Side-chain swaps in a nanobody against the chaperone FimC

The target is the chaperone protein FimC from Enterobacteriaceae: MQSWTDTGDGKTRGPFIVTPPLFRLDAQKEQSLRISWTGAAVAEDRESLFYLNVRTIPATPKDDEEKNILKLIFKTRLKLFFRPKNLDGTPAEACKNLQFQRHGSAISITNNAAFYVVFDSLLLGSTPVPKADMVAPKSTVQIEIPSTAAARNVNWHCITDYGNASEKFEARSQ

The binder starts as this nanobody, numbered sequentially along its chain: QVQLVESGGGLVQVGGSLRLSCVVSGSIFSNYLVGWYRQAPGKRREMVADIFHDGGTLYAGSVKGRFTISRDNAKKTSYLQMNNVKPEDTGVYYCRLFGDDEYWGQGTQVTVSS

Computed backbone of the complex, before any changes:
């Protein structure tokens, strides 16, 4: 097993060390991973998003084994949020205070808070918007609306710090 | 006992080049992150570059494109190639090992003159 972090492009290394970086994990065994910030500069006024990766390293047969061996590589990829101390507001307030604006066949979602907002669900009326994933701090995303969506009311739940769904929030898109 | 010894510091002219070395004694190196940090007088120590055990790298924005970090696990050595140096690069440069534990070298002075 091999572990590391990246910035989301799959190539740029994140500012964390994961220990142990390489380990064997047998059936019914456990390995704890420690994630430590290296001290490299990170934004101090907002959350930053990184990814923790853990993948299998296939055993390589001896050199004259034949070529028709199937090798399976499994990779787990988790969002890793770096949250500076003393950010303004709370994640719950960030979720609640999202702003929605409709532009023809699209909706703009503005997050003015210092926290990532990750959706558990987002609906225009009763029509799901499954392309919505998250809104970065101090950012706006634009998402194409399903062709049949006509409703102006928006309702959503966020994923909380505990991994569960938040209470329901509602607003009218403008 | 783990010890880190930096070398290669000295006087360099603006726009010039300098190569720093960090030699690690002891049995640990290959699974540790190697970092280079610097400290100018009256300033906090700041990260310059990191190289991970697998060769992945991370640079401070102020040195990206000018400095290159590398490592040689067989020699237990890290290098910092400093190109196109600026007056702001003046300071004491420290080698760091970071993993299960943290170790620092004593530092080597780099002075950029015009």
């Amino acid at each position: 097993m091999q572990s590391w972090t990246d910035t989301g492009d799959g190539k740029t290394r994140g500012p964390f060390i994961v220990t142990p970086p390489l380990f064997r994990l047998d059936a019914q065994k456990e390995q704890s991973l420690r994630i430590s910030w290296t001290g490299a500069a990170v934004a101090e006024d907002r959350e930053s998003l990184f990814y923790l990766n853990v993948r299998t390293i296939p055993a390589t047969p001896k050199d004259d084994e034949e070529k028709n061996i199937l090798k399976l590589i499994f990779k787990t990829r988790l969002k890793l949020f770096f949250r500076p101390k003393n950010l303004d507001g709370t994640p719950a307030e960030a979720c609640k205070n999202l702003q929605f604006q409709r532009h023809g066949s699209a909706i703009s979602i503005t997050n003015n808070a210092a926290f990532y907002v990750v959706f558990d669900s987002l609906l225009l009326g009763s029509t799901p918007v499954p392309k919505a994933d998250m809104v970065a701090p101090k950012s706006t995303v634009q998402i194409e609306i399903p062709s049949t969506a006509a409703a102006r009311n928006v309702n959503w739940h966020c994923i909380t710090d505990y991994g569960n769904a938040s209470e329901k929030f509602e607003a009218r898109s403008q | 006992q783990v010890q880190l010894v930096e070398s290669g510091g000295g006087l360099v002219q603006v726009g010039g080049s300098l190569r720093l070395s960090c030699v690690v004694s002891g049995s640990i190196f290959s699974n540790y992150l190697v970092g280079w940090y610097r400290q100018a007088p009256g300033k906090r120590r700041e990260m310059v570059a990191d190289i991970f055990h697998d060769g992945g790298t991370l640079y401070a924005g102020s040195v990206k494109g000018r400095f290159t970090i590398s490592r040689d696990n067989a020699k237990k050595t890290s290098y910092l190639q400093m190109n196109n140096v600026k007056p702001e690069d003046t300071g004491v440069y420290y080698c760091r090992l970071f993993g299960d534990d943290e170790y620092w070298g004593q530092g080597t002075q780099v002075t950029v003159s015009s």

All structures and binding effects described here are predicted by computation, and none has been measured.

1. Binder N31, in CDR1, only grazes target P21. What does N31->I do? The variant is predicted to bind more weakly, so the starting design remains the incumbent. No reliable pose emerges, and so faint an original contact does little to explain the loss.

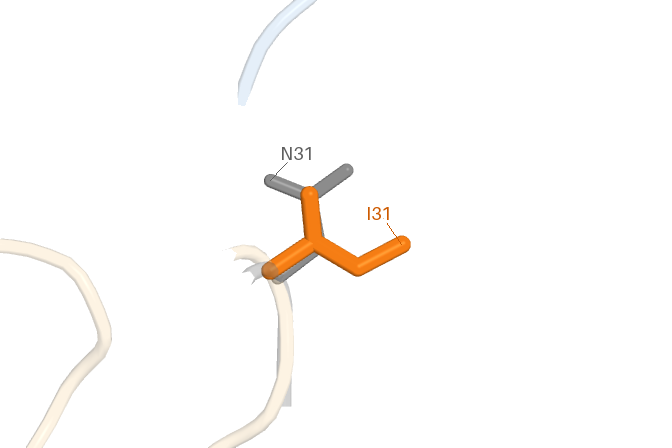
N31->I overlaid on the incumbent's pose, with the old side chain gray and the new one orange; target residues, blue in other close-ups, are too distant to be drawn. These views use one predicted model apiece and draw its polar contacts as dashes; the description keeps to bonds found in a majority of the models.

2. Binder L33 lightly touches target I17 and T38, while binder D54, in CDR2, forms a salt bridge with target R13. What follows from L33->S with D54->S? The predicted effect is strongly negative, and neither swap is kept. The variant cannot be placed with confidence. Serine offers neither leucine's nonpolar bulk nor aspartate's charge, so either loss could be responsible.

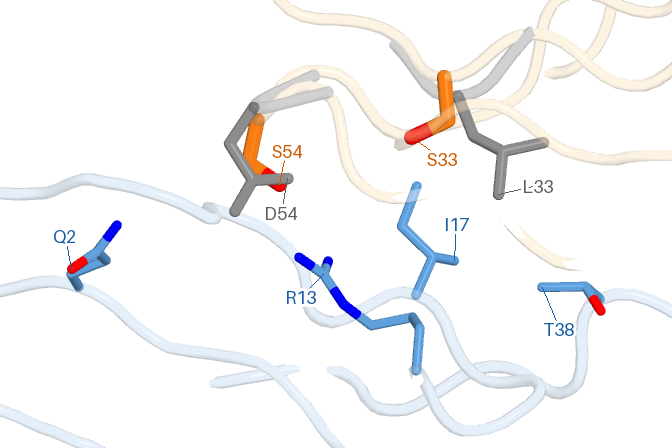
L33->S and D54->S overlaid on the incumbent's pose, with target Q2, R13, I17 and T38.

3. Binder F52 lies against target R13, and binder D100, in CDR3, pairs its charge with target R34. How do F52->L and D100->E fare together? They give a much poorer predicted binder with an uncertain pose, and both are dropped. Leucine may lack the flat face that suits an arginine, or the longer glutamate may misplace its charge.

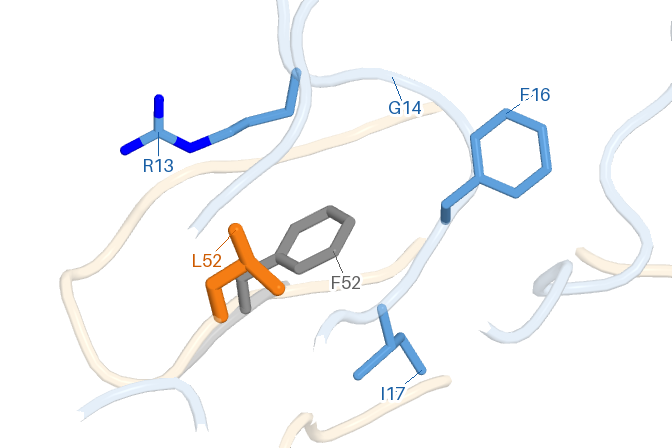
F52->L beside target R13, G14, F16 and I17.

4. Binder H53 rests on target P21. Does H53->F make a difference? Predicted binding is about the same, and the incumbent keeps histidine. F53 rests on P21 too, which suggests that either ring can cover the proline and that histidine's polar nitrogens add little here.

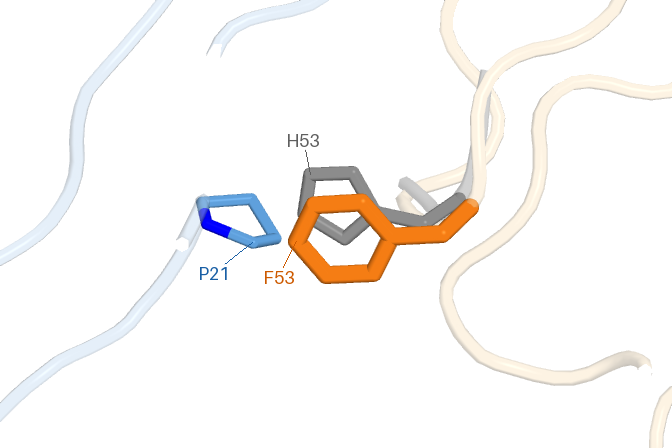
H53->F beside target P21.

5. Binder D50, in CDR2, makes only marginal contact with target T38. What is the effect of D50->P? The swap is computed to be highly unfavorable and is discarded. There is no dependable pose to inspect, but proline removes a backbone NH and restricts the chain, which may distort the strand leading into the loop.

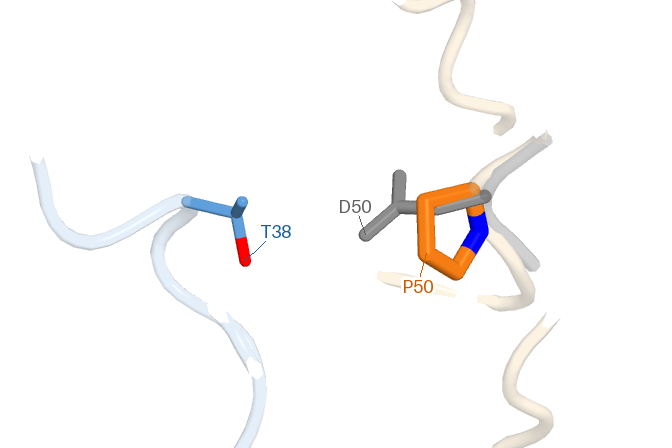
D50->P overlaid on the incumbent's pose, near target T38.

6. Binder L33 brushes target I17 and T38. What happens with its isomer, in L33->I? The variant is predicted to bind far more weakly, and leucine stays. The complex cannot be modelled reliably. Since size and hydrophobicity hardly change, shape is the likely cause: isoleucine branches next to the backbone and may crowd its neighbors.

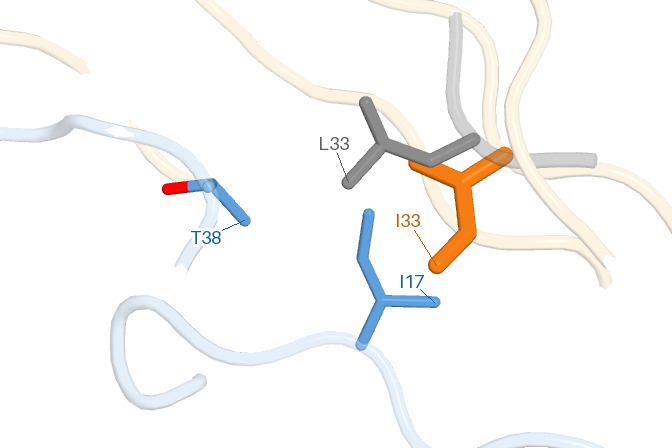
L33->I beside target I17 and T38.

7. Binder D50 skims target T38, and binder D54 holds the salt bridge to target R13. What comes of D50->G with D54->P? This variant is predicted to bind more tightly and becomes the incumbent. G50 has no steady target contact, while P54 makes a backbone hydrogen bond to R13. Binder L33 and M47 now pack against T38, although binder H53 loses its packing on target P21 and binder D100 its salt bridge to target R34. Removing the side chain at 50 may let T38 settle against nonpolar neighbors, but this variant alone cannot separate the two swaps.

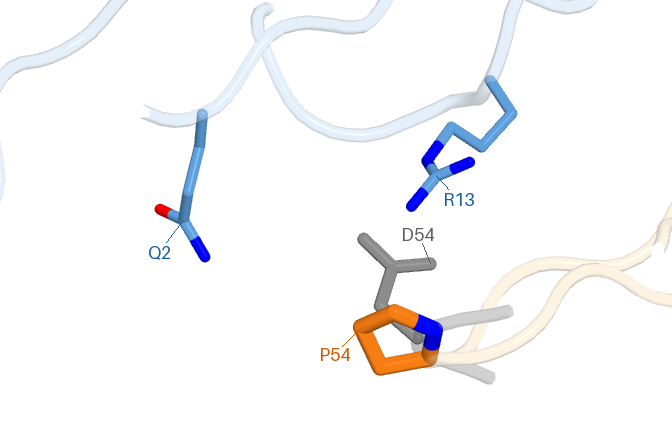
D54->P beside target Q2 and R13.

8. Binder G50 has no lasting contact with the target, and binder G99 just reaches target I17 and T19. How does G50->D with G99->S compare? It is a much poorer predicted binder, so both glycines stay. No trustworthy pose results. Aspartate may be unwelcome near target T38, and serine may crowd CDR3 or disfavor a bend that glycine allows.

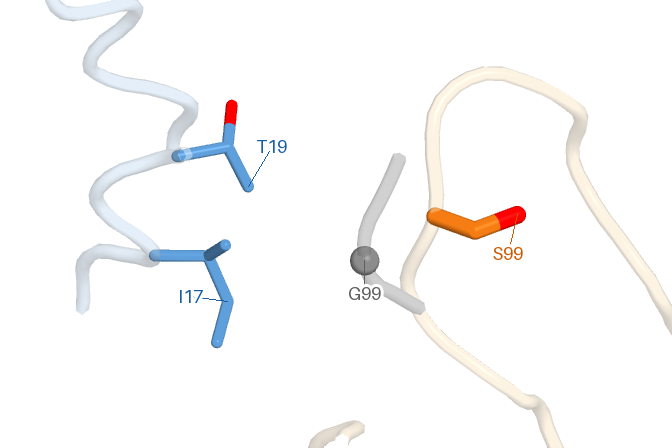
G99->S overlaid on the incumbent's pose, with target I17 and T19.

9. In the incumbent, binder D100 only grazes target T19 and R34. What does D100->W bring? The predicted effect is strongly negative, and the incumbent stands. Without a reliable pose, contacts cannot explain the result. The large indole may simply be hard to accommodate with the loops as they are in this design.

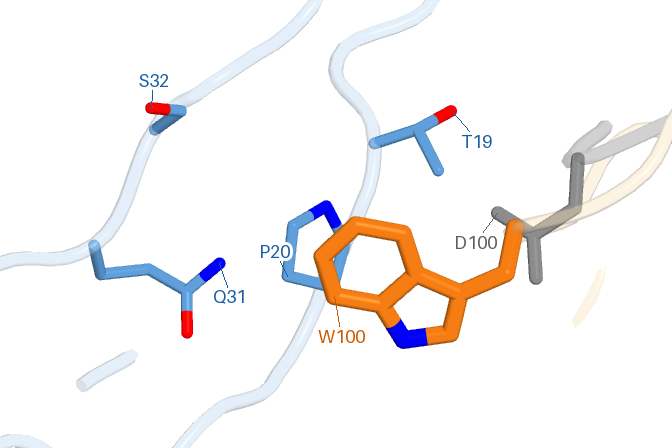
D100->W beside target T19, P20, Q31 and S32.

10. Binder L58 packs against target R13 and P15, and binder G99 sits at the edge of target I17 and T19. What about L58->N with G99->F? The pair is computed to be very unfavorable and is not kept. The binder's placement becomes uncertain. Asparagine may give up useful nonpolar packing, while phenylalanine, like serine before it, may not fit where glycine does.

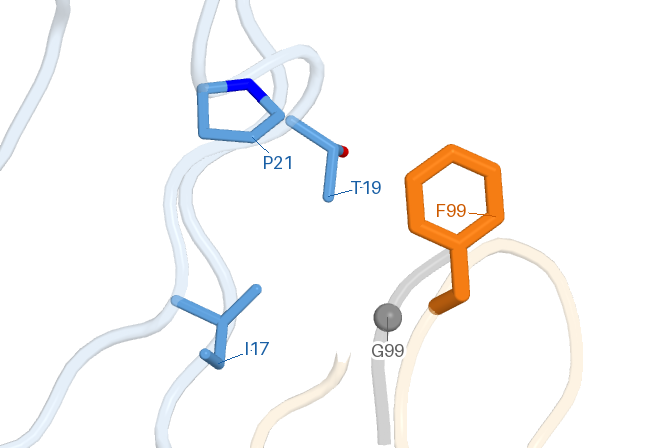
G99->F overlaid on the incumbent's pose, with target I17, T19 and P21.

11. Binder P54 makes a backbone hydrogen bond to target R13. What does the reversion P54->D do? It yields a better predicted binder, which takes over as incumbent. The salt bridge to R13 returns, binder H53 again rests on target P21, and binder F52 gains packing on target F16. Charge pairing and a less constrained loop probably both help. This design differs from the start only by D50->G, so the gain in variant 7 can now be credited to glycine, with proline a cost that came along.

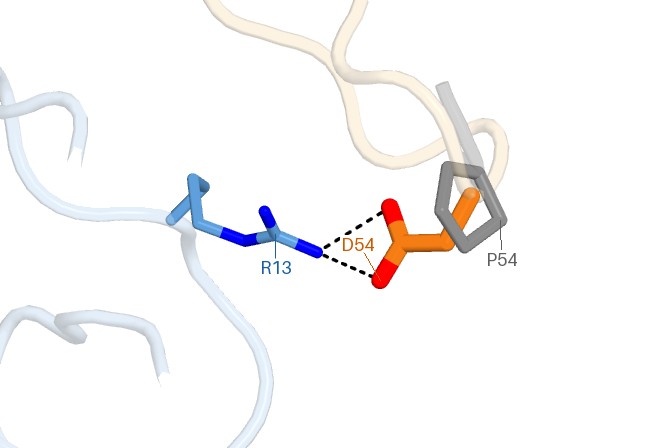
P54->D beside target R13.

12. Binder F98, in CDR3, lies on the target's strand residues I17 and S36. How does F98->L fare? Predicted binding is essentially unchanged, and the incumbent keeps F98. Leucine holds on to I17 but no longer packs against S36. Nonpolar cover for I17 seems to matter more than an aromatic ring.

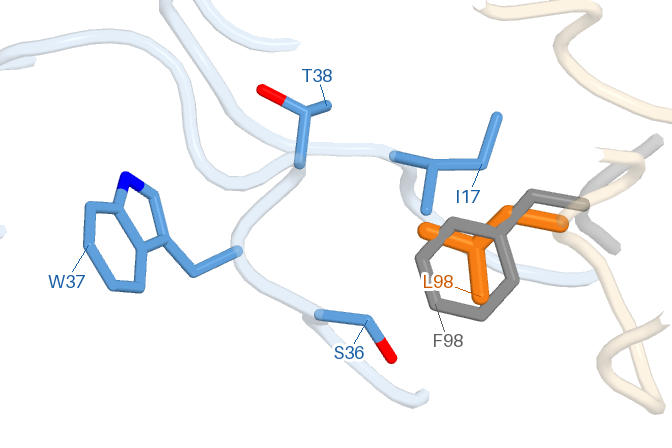
F98->L beside target I17, S36, W37 and T38.

13. Binder G56 brushes target R13, binder F98 covers target I17 and S36, and binder D100 is in faint contact with target T19 and R34. What results from combining G56->P, F98->L and D100->W? The variant is predicted to bind more tightly, and all three swaps pass into the new incumbent. P56 packs against R13, and L98 against I17 and S36. W100 spreads over target T19, S32 and R34, with a backbone hydrogen bond to R34. Binder N31 also gains packing on target P21, and binder L58 on target T38. Alone, F98->L is neutral, and D100->W is computed to be very unfavorable in the P54 design, so context evidently matters. The smaller leucine may make room for the indole while proline steadies CDR2, but no single swap can claim the gain.

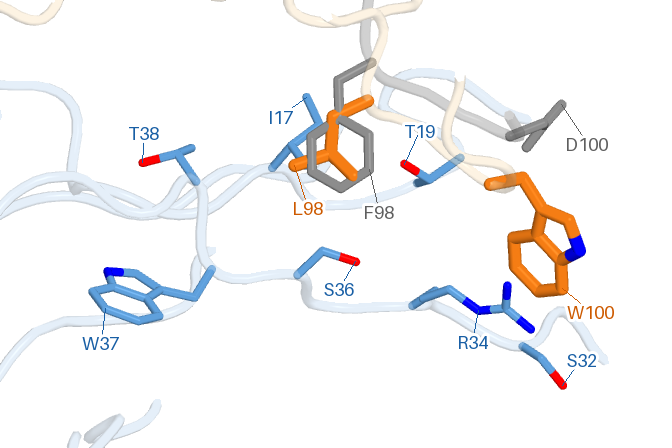
F98->L and D100->W among target I17, T19, S32, R34 and S36.

14. Binder F52 now packs against target R13, F16 and I17. What is the effect of F52->V? The variant is predicted to bind much more weakly, so phenylalanine stays. Valine reaches only I17, and target T38 loses its packing with binder L33 while gaining some with binder Y37. The ring apparently spans a patch that a smaller aliphatic side chain cannot, which also fits the variant containing F52->L.

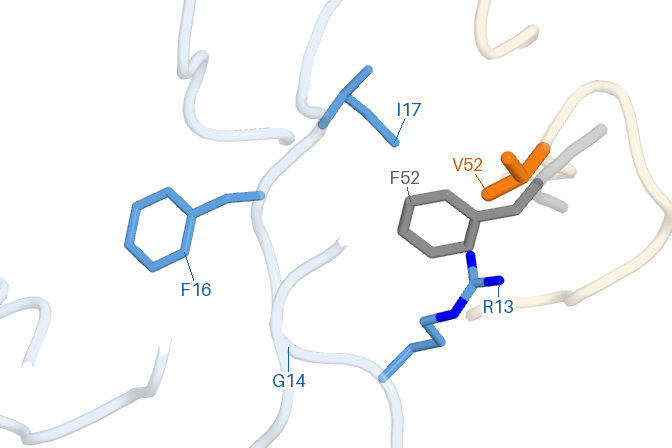
F52->V beside target R13, G14, F16 and I17.

15. Binder N31 and H53 both rest on target P21, and binder D54 pairs with target R13. What do N31->H, H53->F and D54->L do together? Their predicted effect is negative, and none is carried forward. H31 keeps the P21 contact, F53 has no steady partner, and L54 merely skims target Q2 and L22. Binder L58 shifts from target T38 to R13. The lost salt bridge is a plausible cause, given variant 11, though the other swaps may contribute.

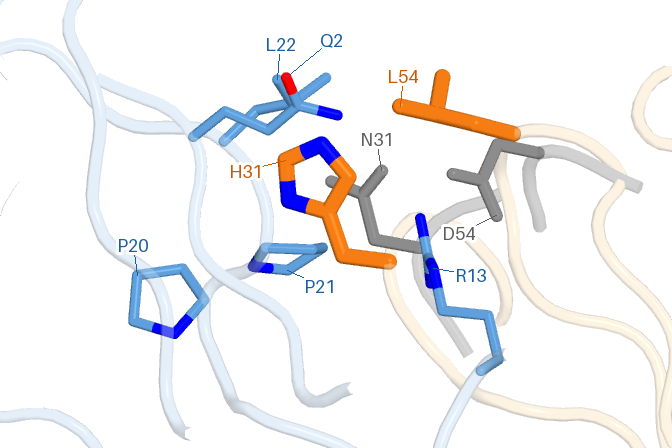
N31->H and D54->L with target Q2, R13, P20, P21 and L22.

16. Binder F52 covers target R13, F16 and I17, binder D54 bridges to R13, and binder W100 lies across target T19, S32 and R34. How do F52->D, D54->L and W100->D compare with the incumbent? They make a far poorer predicted binder with no credible pose, and all are rejected. Stripping aromatic surface from both CDR2 and CDR3 while removing the salt bridge probably takes away too much, though each swap's share is unknown.

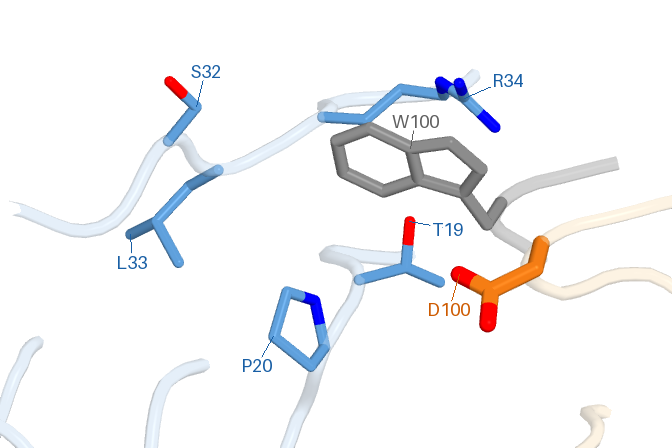
W100->D beside target T19, P20, S32, L33 and R34.

17. Binder N31 and H53 contact target P21, while binder L98 packs against target I17 and S36. What follows from N31->Y, H53->I and L98->I? The combination is computed to be strongly unfavorable, and the incumbent is unchanged. Y31 finds no stable contact, I53 still meets P21, and I98 retains only I17. Binder L33 and L58 both lose their packing on target T38. Bulky tyrosine or the isoleucines' branching near the backbone may shift the loops enough to loosen the fit around T38.

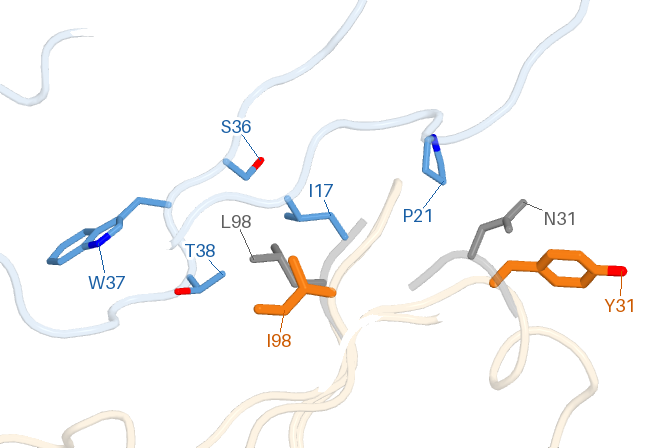
N31->Y and L98->I with target I17, P21, S36, W37 and T38.

The best design overall is variant 13, a far better predicted binder than the start, with a confidently modelled interface. It carries D50->G, G56->P, F98->L and D100->W: QVQLVESGGGLVQVGGSLRLSCVVSGSIFSNYLVGWYRQAPGKRREMVAGIFHDGPTLYAGSVKGRFTISRDNAKKTSYLQMNNVKPEDTGVYYCRLLGWDEYWGQGTQVTVSS

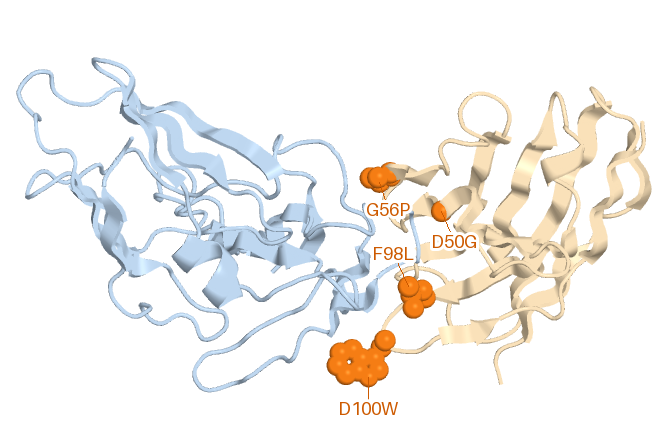
The whole final complex, with the target pale blue, the binder pale orange and side chains that differ from the start as orange spheres.

Against FimC, the predictions favor broad nonpolar packing supported by a few polar contacts. Around target R13, they favor an aromatic ring at binder position 52, which also reaches target F16 and I17, and aspartate at 54 for the salt bridge, with binder P56 packing alongside. Around target T38, they favor glycine at binder position 50, the only retained swap whose benefit is isolated. Binder L33, M47 and L58 pack against that threonine, while binder Y37 and R96, never varied, hydrogen bond to its backbone.

In CDR3, binder position 98 suits leucine or phenylalanine over target I17. Tryptophan at 100 covers target T19, S32 and R34, but is favored only as part of the combination with binder P56 and L98 in a design bearing D54. Target P21 is met by binder N31 and by position 53, where histidine and phenylalanine do equally well in the starting design.

The predictions argue against shrinking binder F52, placing isoleucine at 31 or 33, putting proline or aspartate at 50, and giving up the charge at 54. They also lean toward keeping glycine at 99, although its replacements appear only alongside other swaps.